The target is V-type ATP synthase subunit F from a Patescibacteria bacterium.

Target sequence: MKTYHIAILGSKDAILGFKAIGVKPVSVTSKTEMLEKLEKLCDSGEYAVLLITEDFFAQGKDEVFELSKRPLPAIIPIPSHRGSEGLGQEKIKRIVEQAVGSDILDK

Starting antibody Fv, with VH and VL each numbered sequentially: VH: EVQLVESGGGLVQPKGSLKLSCATSGFTFSDYAMHWVRQAPGKDLEWVARIRSKAKSYATYYAASVKDRITISRDDSQSMLYLEMNSLRSEDTAMYYCVRAGSPDDGGILAFWGQGTTLTVSS VL: EIQMTQTTSSLSASLGDRVTISCRASQDVLIFLNWYQQQPDGAVKLLIYYSKNLASGVPSRFSGSGSGTDYSLTITNLEQEDIATYFCQQDFNIPLTFGGGTKLEIK

In silico complex, binder last:
Amino acid sequence: MKTYHIAILGSKDAILGFKAIGVKPVSVTSKTEMLEKLEKLCDSGEYAVLLITEDFFAQGKDEVFELSKRPLPAIIPIPSHRGSEGLGQEKIKRIVEQAVGSDILDK
Amino acid sequence: EVQLVESGGGLVQPKGSLKLSCATSGFTFSDYAMHWVRQAPGKDLEWVARIRSKAKSYATYYAASVKDRITISRDDSQSMLYLEMNSLRSEDTAMYYCVRAGSPDDGGILAFWGQGTTLTVSS
Amino acid sequence: EIQMTQTTSSLSASLGDRVTISCRASQDVLIFLNWYQQQPDGAVKLLIYYSKNLASGVPSRFSGSGSGTDYSLTITNLEQEDIATYFCQQDFNIPLTFGGGTKLEIK
Repeated sequence: MKTYHIAILGSKDAILGFKAIGVKPVSVTSKTEMLEKLEKLCDSGEYAVLLITEDFFAQGKDEVFELSKRPLPAIIPIPSHRGSEGLGQEKIKRIVEQAVGSDILDK
Repeated sequence: EVQLVESGGGLVQPKGSLKLSCATSGFTFSDYAMHWVRQAPGKDLEWVARIRSKAKSYATYYAASVKDRITISRDDSQSMLYLEMNSLRSEDTAMYYCVRAGSPDDGGILAFWGQGTTLTVSS
Repeated sequence: EIQMTQTTSSLSASLGDRVTISCRASQDVLIFLNWYQQQPDGAVKLLIYYSKNLASGVPSRFSGSGSGTDYSLTITNLEQEDIATYFCQQDFNIPLTFGGGTKLEIK
């Protein structure tokens, strides 16, 4: 049985709170770093869903579209926040569920 | 069969220069990232530099310890990888390995290693 | 940059034994941890990539596990040819970094 993971790419401030609900934060500081990390995560075969904050998604839209042609992972933009540190777990969970259209975090 | 053959090592004096070469065969060279990795006698492996494939615009990356003294380059038409080293120091004494990445455009798995060539910087 | 630590610098074991070599990253490298075998003559080959995937031509008595910061390489049914130094290496971030190695000797 294959177990998949979920990760989120974005600035450190925007993504750190997602760790609390089982989403692996991947901090990036530039379009180049975001695309390199995104490609690496896609190539690994270990992720079902990759979330990207909208500011980085917009910067790499064409390249992200090309990677999205793969059957996995699903690559999904998430609204940017200036700091996820103050968000409660329930609010973060709802943001993810709304973006992916299911309760993928329940186990 | 993938083959990587390093050459150009030898004895050099401090502040000298040297250019290492790696002749490759058995794969489509232009599709792969290439690396140099070194190992000083009795020490750990140390990654030195990477040059990405043609598809990644030959982007280069260097370890901080060698930045500004070392240039990685490649010649896809001859299937050759190079490492040009200037201002050599005693701590540059090592076995230098030519390494190919694991799959096309992959930049991080060090899948195939040459036998290495030794650089000795005299004291 | 990410530091990789192999706290055991040498191991002695008997033919047929099972040994486990540990590696710790100074920060989360997700699953992007590779293992290499270096023979006494200096020849290096890839054993395991992305924590658990066996490289082509590597005997199935080698296996890897781990995620996050803690990883291990396991060798079962130790053979004479397994006399070597084993290195872990992360490829999550540039610069790529190696552990200090674990030298395996047969009694």

All structures and outcomes here come from computational prediction, and none has been tested experimentally.

## Round 1

The VL Phe92→Leu variant is predicted to bind less avidly than the running best, for now the starting design. In CDR-L3, Phe92 rests against target Val26, on a strand, and Lys37, on the neighbouring helix. The variant cannot be placed reliably on the target, so its contacts are unknown. Leucine is hydrophobic too, but may cover this patch less well than a broad ring.

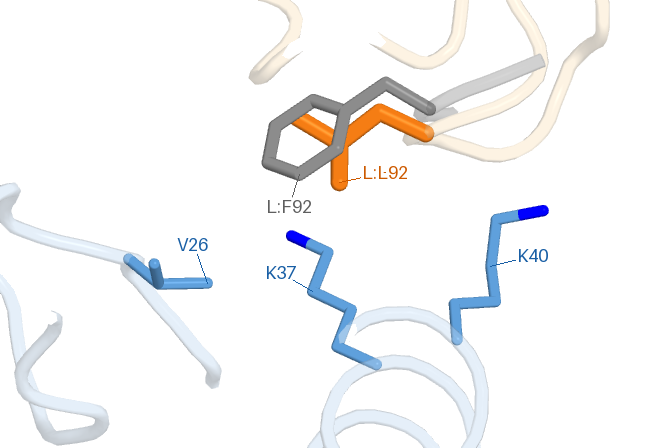
VL Phe92→Leu near target Val26, Lys37 and Lys40, with the old side chain in gray, the new one in orange and target residues in blue. Dashes in these pictures mark polar contacts in a single prediction; the text goes by what most predictions agree on, which may be fewer bonds.

## Round 2

VL Ile31→Asn + VL Phe32→Gln probably binds less strongly, according to the prediction. In CDR-L1, Ile31 lies against target Glu46, while Phe32 covers Lys40, Leu41 and Ser44 at the end of the helix. No dependable binding mode emerges for the variant. Two polar amides may be poor substitutes for that nonpolar surface, though their effects cannot be separated.

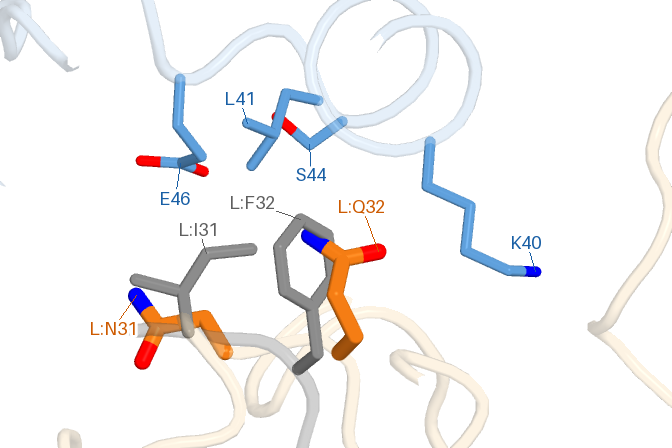
VL Ile31→Asn + VL Phe32→Gln near target Lys40, Leu41, Ser44 and Glu46.

## Round 3

With VH Arg50→Lys + VL Tyr50→Leu in place, predicted binding is worse. VH Arg50, in CDR-H2, forms a salt bridge with target Glu36, and VL Tyr50, in CDR-L2, leans on Ser44. The variant's position is uncertain. Lysine keeps the charge but lacks arginine's reach and forked hydrogen bonding, while leucine gives up a ring and a hydroxyl. Either could matter.

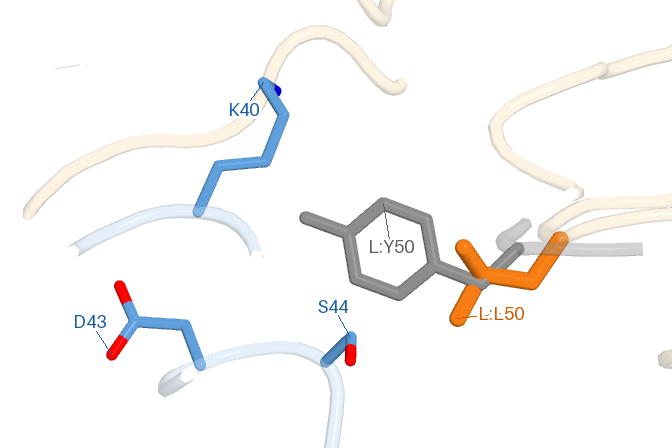
VL Tyr50→Leu near target Lys40, Asp43 and Ser44.

## Round 4

The VH Arg50→Lys + VH Arg52→Tyr variant is expected to bind less avidly than the running best. Arg52 only grazes target Glu36 and Glu39, but replacing it removes a positive charge near both, just as Arg50's bridge to Glu36 is altered. Again there is no trustworthy placement. This acidic side of the helix may prefer arginines.

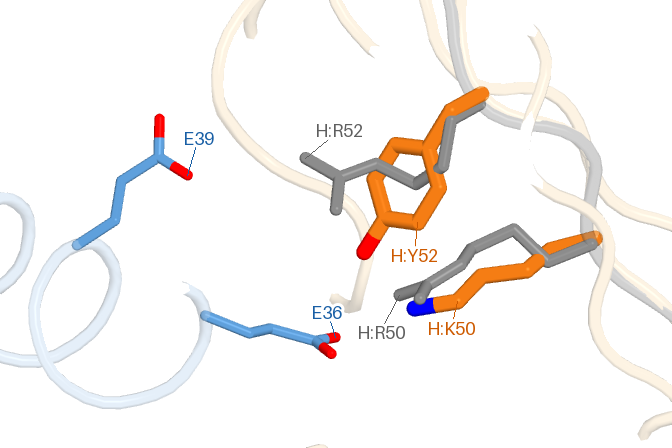
VH Arg50→Lys + VH Arg52→Tyr near target Glu36 and Glu39, with the variant overlaid on the earlier design's pose.

## Round 5

VL Phe92→Ser probably binds less strongly in the model. Serine is small and polar, with little surface to replace the ring against target Val26 and Lys37, and the predicted complex is unreliable. Together with round 1, this suggests that the starting design depends on the ring's packing.

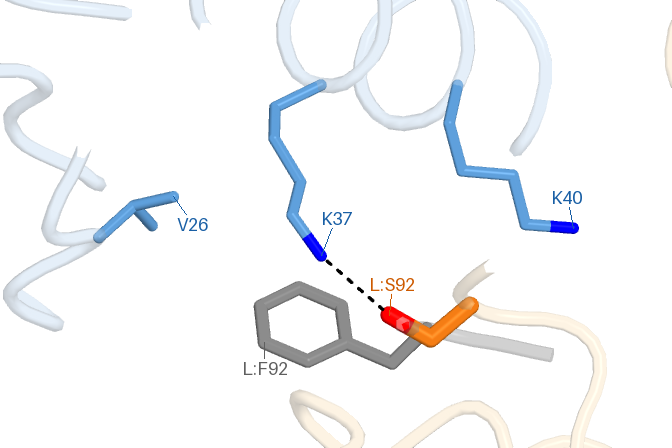
VL Phe92→Ser near target Val26, Lys37 and Lys40.

## Round 6

With VH Asp105→Asn in place, the binder is predicted to bind better, and this becomes the running best. The CDR-H3 residue only brushes target Glu39 both before and after, so no new contact explains the gain. Charge is a plausible reason: asparagine keeps aspartate's shape without repelling the glutamate.

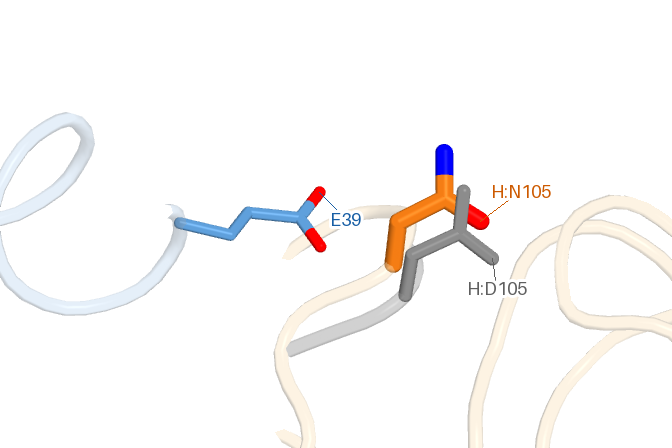
VH Asp105→Asn near target Glu39.

## Round 7

The VH Arg50→Gly + VH Gly108→Tyr + VL Phe32→Ile variant is predicted to bind far less avidly than the running best. Glycine cannot replace Arg50's bridge to target Glu36, tyrosine adds bulk where Gly108 skims Lys40, and isoleucine removes the ring over Lys40, Leu41 and Ser44. With three edits and no credible placement, the cause stays open.

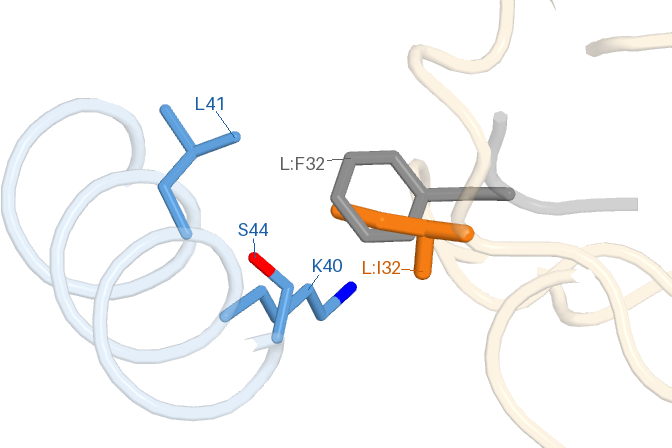
VL Phe32→Ile near target Lys40, Leu41 and Ser44.

## Round 8

VL Ile31→Ala + VL Phe32→Asp probably binds much less strongly, going by the prediction. The model finds no convincing arrangement. Alanine offers less surface to target Glu46, and aspartate puts a charge where the ring covered Leu41. Although Lys40 is nearby, this patch seems to need nonpolar cover more than an opposite charge.

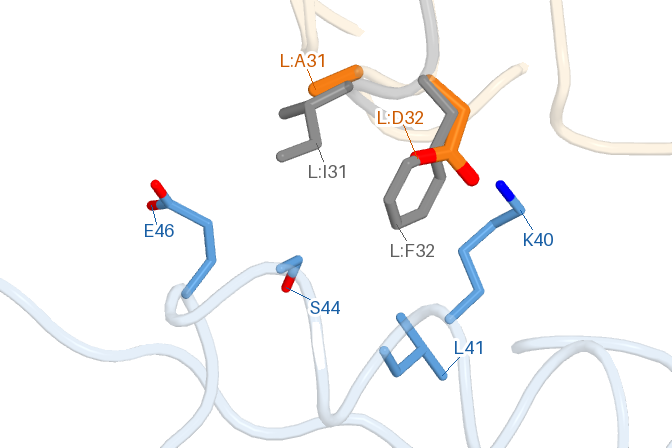
VL Ile31→Ala + VL Phe32→Asp near target Lys40, Leu41, Ser44 and Glu46, with the variant overlaid on the earlier design's pose.

## Round 9

With VH Asp106→Val in place, predicted binding is about the same, and the edit is not kept. Asp106, in CDR-H3, has no persistent contact. Valine settles against target Asp43, and VH Arg52 gains a salt bridge to Glu39. Extra contacts do not necessarily make a better design.

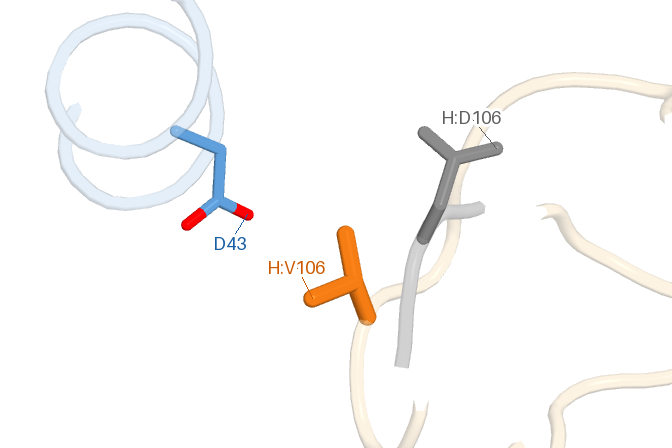
VH Asp106→Val near target Asp43.

## Round 10

The VL Ile31→Val + VL Asn53→Lys variant is expected to bind more avidly than the running best, and replaces it. Valine preserves the packing on target Glu46. Asn53, in CDR-L2, makes no lasting contact, whereas the longer lysine hydrogen-bonds to the backbone of Ser44. VL Tyr50 also begins to pack on Asp43. Exposed carbonyls at a helix end suit a positive donor, so lysine is an appealing explanation, but neither edit is tested alone.

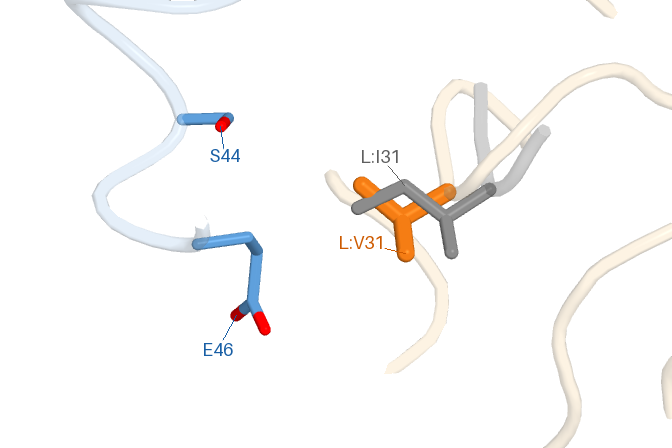
VL Ile31→Val near target Ser44 and Glu46.

## Round 11

VH Asn105→Arg + VL Tyr50→Lys + VL Asp91→Asn probably binds much less strongly in the model. Arg105 reaches from beside target Glu39 to pack and pair with Asp43, but comes close to the like-charged target Arg70. VL Lys50 hardly meets Ser44, where tyrosine packed on both it and Asp43. Asn91 keeps the backbone hydrogen bond to Lys40 but loses the salt bridge.

Elsewhere, VH Arg52 gains a bridge to Glu39, while VL Asp28 loses its bridge to Lys24, and VL Val31 and Lys52 both release Glu46. The widespread VL losses appear to outweigh the VH gains.

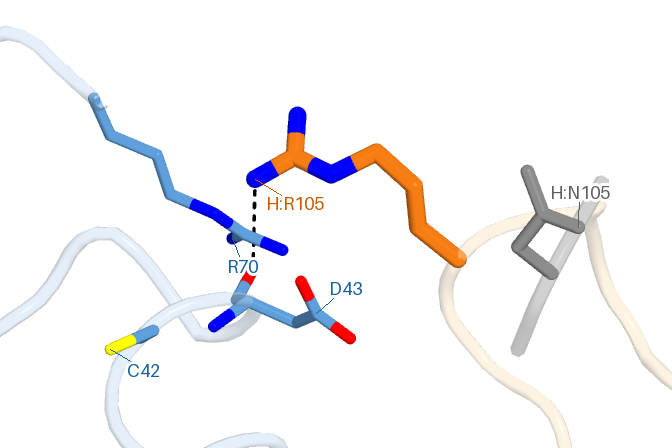
VH Asn105→Arg near target Cys42, Asp43 and Arg70, with the old binder overlaid on the new pose.

## Round 12

With VL Val31→Ile + VL Lys53→Ser + VL Asn93→Ser in place, predicted binding is far worse. Ile31 still packs on target Glu46, but Ser53 loses the hydrogen bond to the Ser44 backbone, and Ser93, in CDR-L3, loses the one to Lys37. Serine may be too short for both jobs. VL Lys52's bridge to Glu46 and VL Tyr50's packing on Asp43 also disappear. New links from VH Arg52 to Glu39, VH Tyr61 to Glu36 and VL Tyr50 to Lys40 apparently fail to compensate.

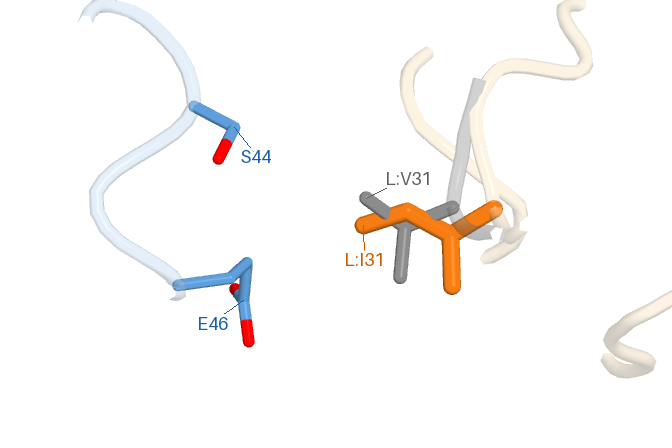
VL Val31→Ile near target Ser44 and Glu46.

## Round 13

The VL Leu30→Val + VL Phe32→Trp + VL Tyr50→His variant is predicted to bind far less avidly than the running best. Val30 keeps leucine's light touch on target Lys24 and Tyr47, but not on Val26 or Leu41. Trp32 holds Lys40 and Leu41 without Ser44, His50 leaves Asp43 and Ser44, and VL Val31 comes off Glu46. Keeping positions 32 and 50 aromatic is not enough here, perhaps because the helix end needs particular ring shapes.

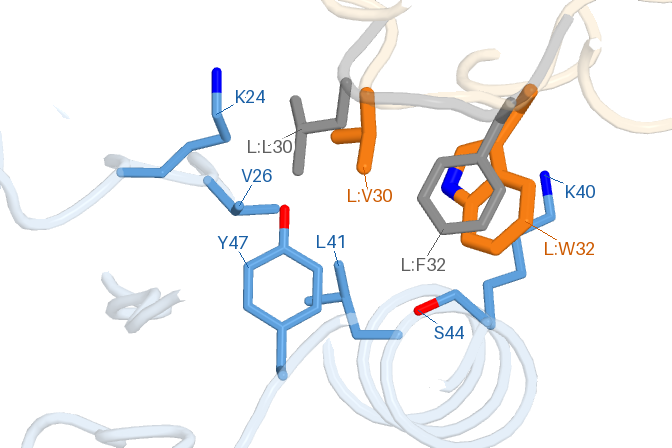
VL Leu30→Val + VL Phe32→Trp near target Lys24, Val26, Lys40, Leu41, Ser44 and Tyr47.

## Round 14

VH Ser103→Lys + VH Asp106→Val + VH Gly107→Glu probably binds more strongly, by prediction, and becomes the running best. None of the three old CDR-H3 residues holds the target steadily. Now Lys103 packs and forms a salt bridge with target Asp43, Val106 packs there too, and Glu107 stays unengaged. Valine alone made little difference in round 9, which points toward lysine or the combination, though the background has since changed.

The wider interface shifts as well. VH Arg52 packs on Glu36, VL Tyr50 hydrogen-bonds to Asp43, and VL Phe92 adds a backbone hydrogen bond to Lys40. Lost are the salt bridges from VH Lys56 to Glu39 and VL Asp91 to Lys40, and VL Phe32's packing on Ser44.

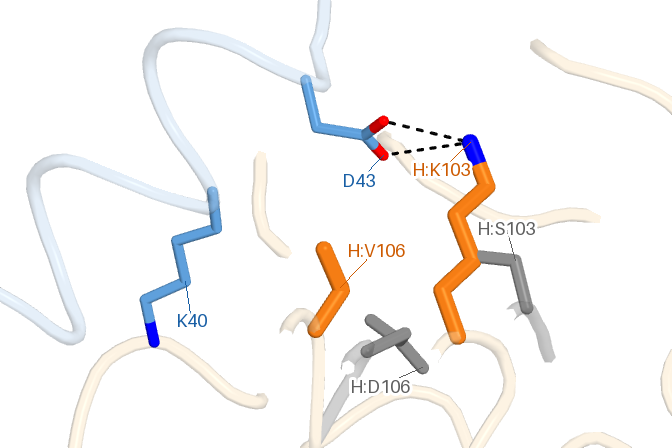
VH Ser103→Lys + VH Asp106→Val near target Lys40 and Asp43.

## Round 15

With VH Ala111→Gly + VL Phe92→Leu in place, predicted binding is about the same, so the running best stands. VH position 111 stays clear of the target. Leu92 keeps the packing on target Lys37 and the backbone hydrogen bond to Lys40, but loses Val26. VL Leu30 takes up that contact, and VH Val106 gains one with Lys40. This compensation may explain why leucine is tolerated here, unlike in round 1.

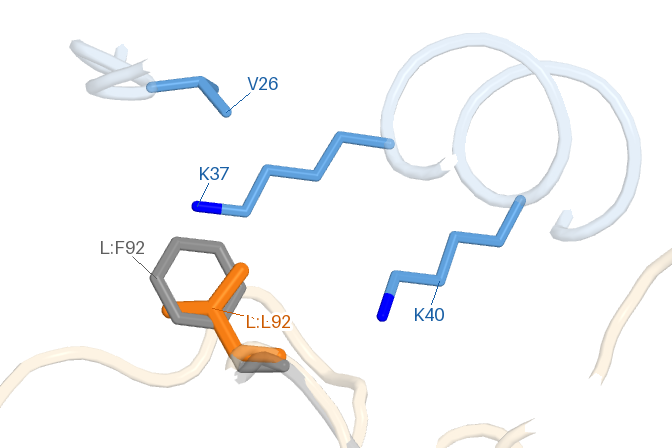
VL Phe92→Leu near target Val26, Lys37 and Lys40.

## Round 16

The VH Arg50→His + VL Leu30→Ile + VL Phe32→Asp variant is expected to bind far less avidly than the running best, and has no reliable placement. Histidine, shorter and mostly neutral, is unlikely to sustain the bridge to target Glu36. Aspartate again removes the ring from Lys40 and Leu41. Leu30 makes only glancing contacts, so its edit seems the least suspect, though none is isolated.

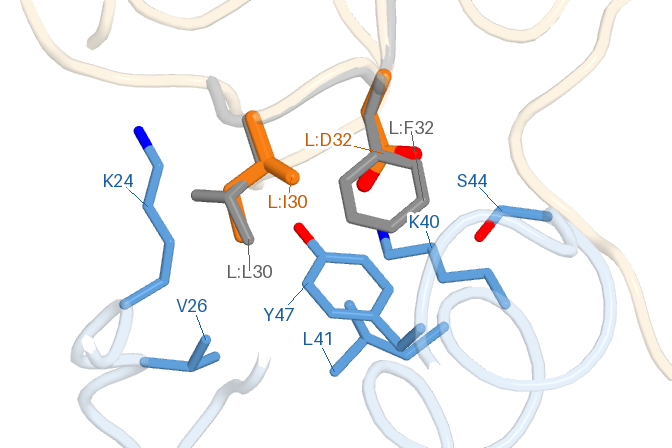
VL Leu30→Ile + VL Phe32→Asp near target Lys24, Val26, Lys40, Leu41, Ser44 and Tyr47, with the variant overlaid on the earlier design's pose.

## Round 17

VH Pro104→Lys + VH Asn105→Asp + VL Phe92→Leu probably binds less strongly in the model. Position 104 makes no regular contact either way. Asn105 packs on target Glu39 in the running best, and aspartate puts a like charge beside it, reversing round 6. Leu92 again gives up Val26, which VL Leu30 covers while adding a backbone hydrogen bond to Tyr47. VL Lys52 also nears target Lys2. Charge repulsion is a reasonable suspect, although losing proline could also loosen the loop.

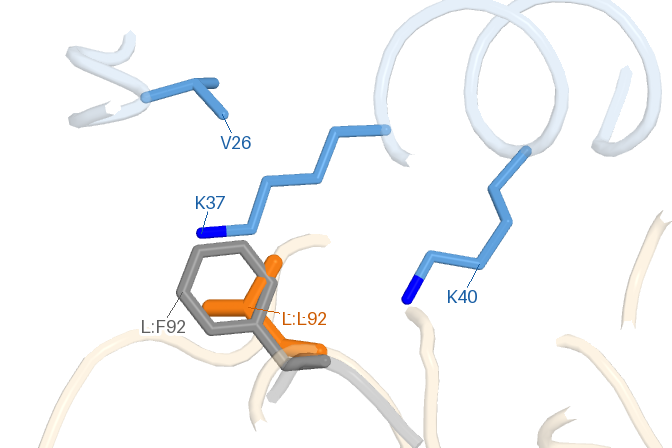
VL Phe92→Leu near target Val26, Lys37 and Lys40.

## The final design

The best design overall comes from round 14 and carries VH Ser103→Lys + VH Asp105→Asn + VH Asp106→Val + VH Gly107→Glu + VL Ile31→Val + VL Asn53→Lys. It is predicted to bind far better than the start, through a confidently modelled interface.

Final sequence: VH: EVQLVESGGGLVQPKGSLKLSCATSGFTFSDYAMHWVRQAPGKDLEWVARIRSKAKSYATYYAASVKDRITISRDDSQSMLYLEMNSLRSEDTAMYYCVRAGKPNVEGILAFWGQGTTLTVSS VL: EIQMTQTTSSLSASLGDRVTISCRASQDVLVFLNWYQQQPDGAVKLLIYYSKKLASGVPSRFSGSGSGTDYSLTITNLEQEDIATYFCQQDFNIPLTFGGGTKLEIK

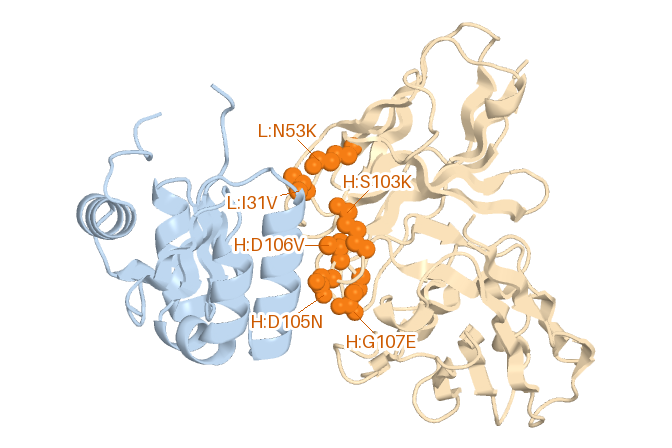
The whole final complex, with the target in pale blue, the binder in pale orange and side chains that differ from the start as orange spheres.

## What this target wants

Along the acidic side of the target helix, the predictions favor positive or neutral partners: VH Arg50 and Arg52 at Glu36, neutral VH Asn105 at Glu39, and VH Lys103 with nonpolar Val106 at Asp43. At the helix end and following loop, they favor VL Tyr50 over Asp43 and Ser44, a long donor such as VL Lys53 for the Ser44 backbone, and VL Val31 and Lys52 at Glu46.

On the lysine-bearing side, they favor nonpolar cover edged with polar contacts. VL Phe32 covers target Lys40 and Leu41, and VL Phe92 covers Val26 and Lys37, with leucine tolerated there only in one later design. VL Asn93 hydrogen-bonds to Lys37, VL Asp91 and Phe92 make backbone hydrogen bonds to Lys40, and VL Asp28 pairs with Lys24.

The predictions argue against an acid beside target Glu39 and against shortening the VL donors at 53 and 93. They also discourage replacing VH Arg50, VL Phe32 or VL Tyr50: every such variant fares worse, although each carries other edits too.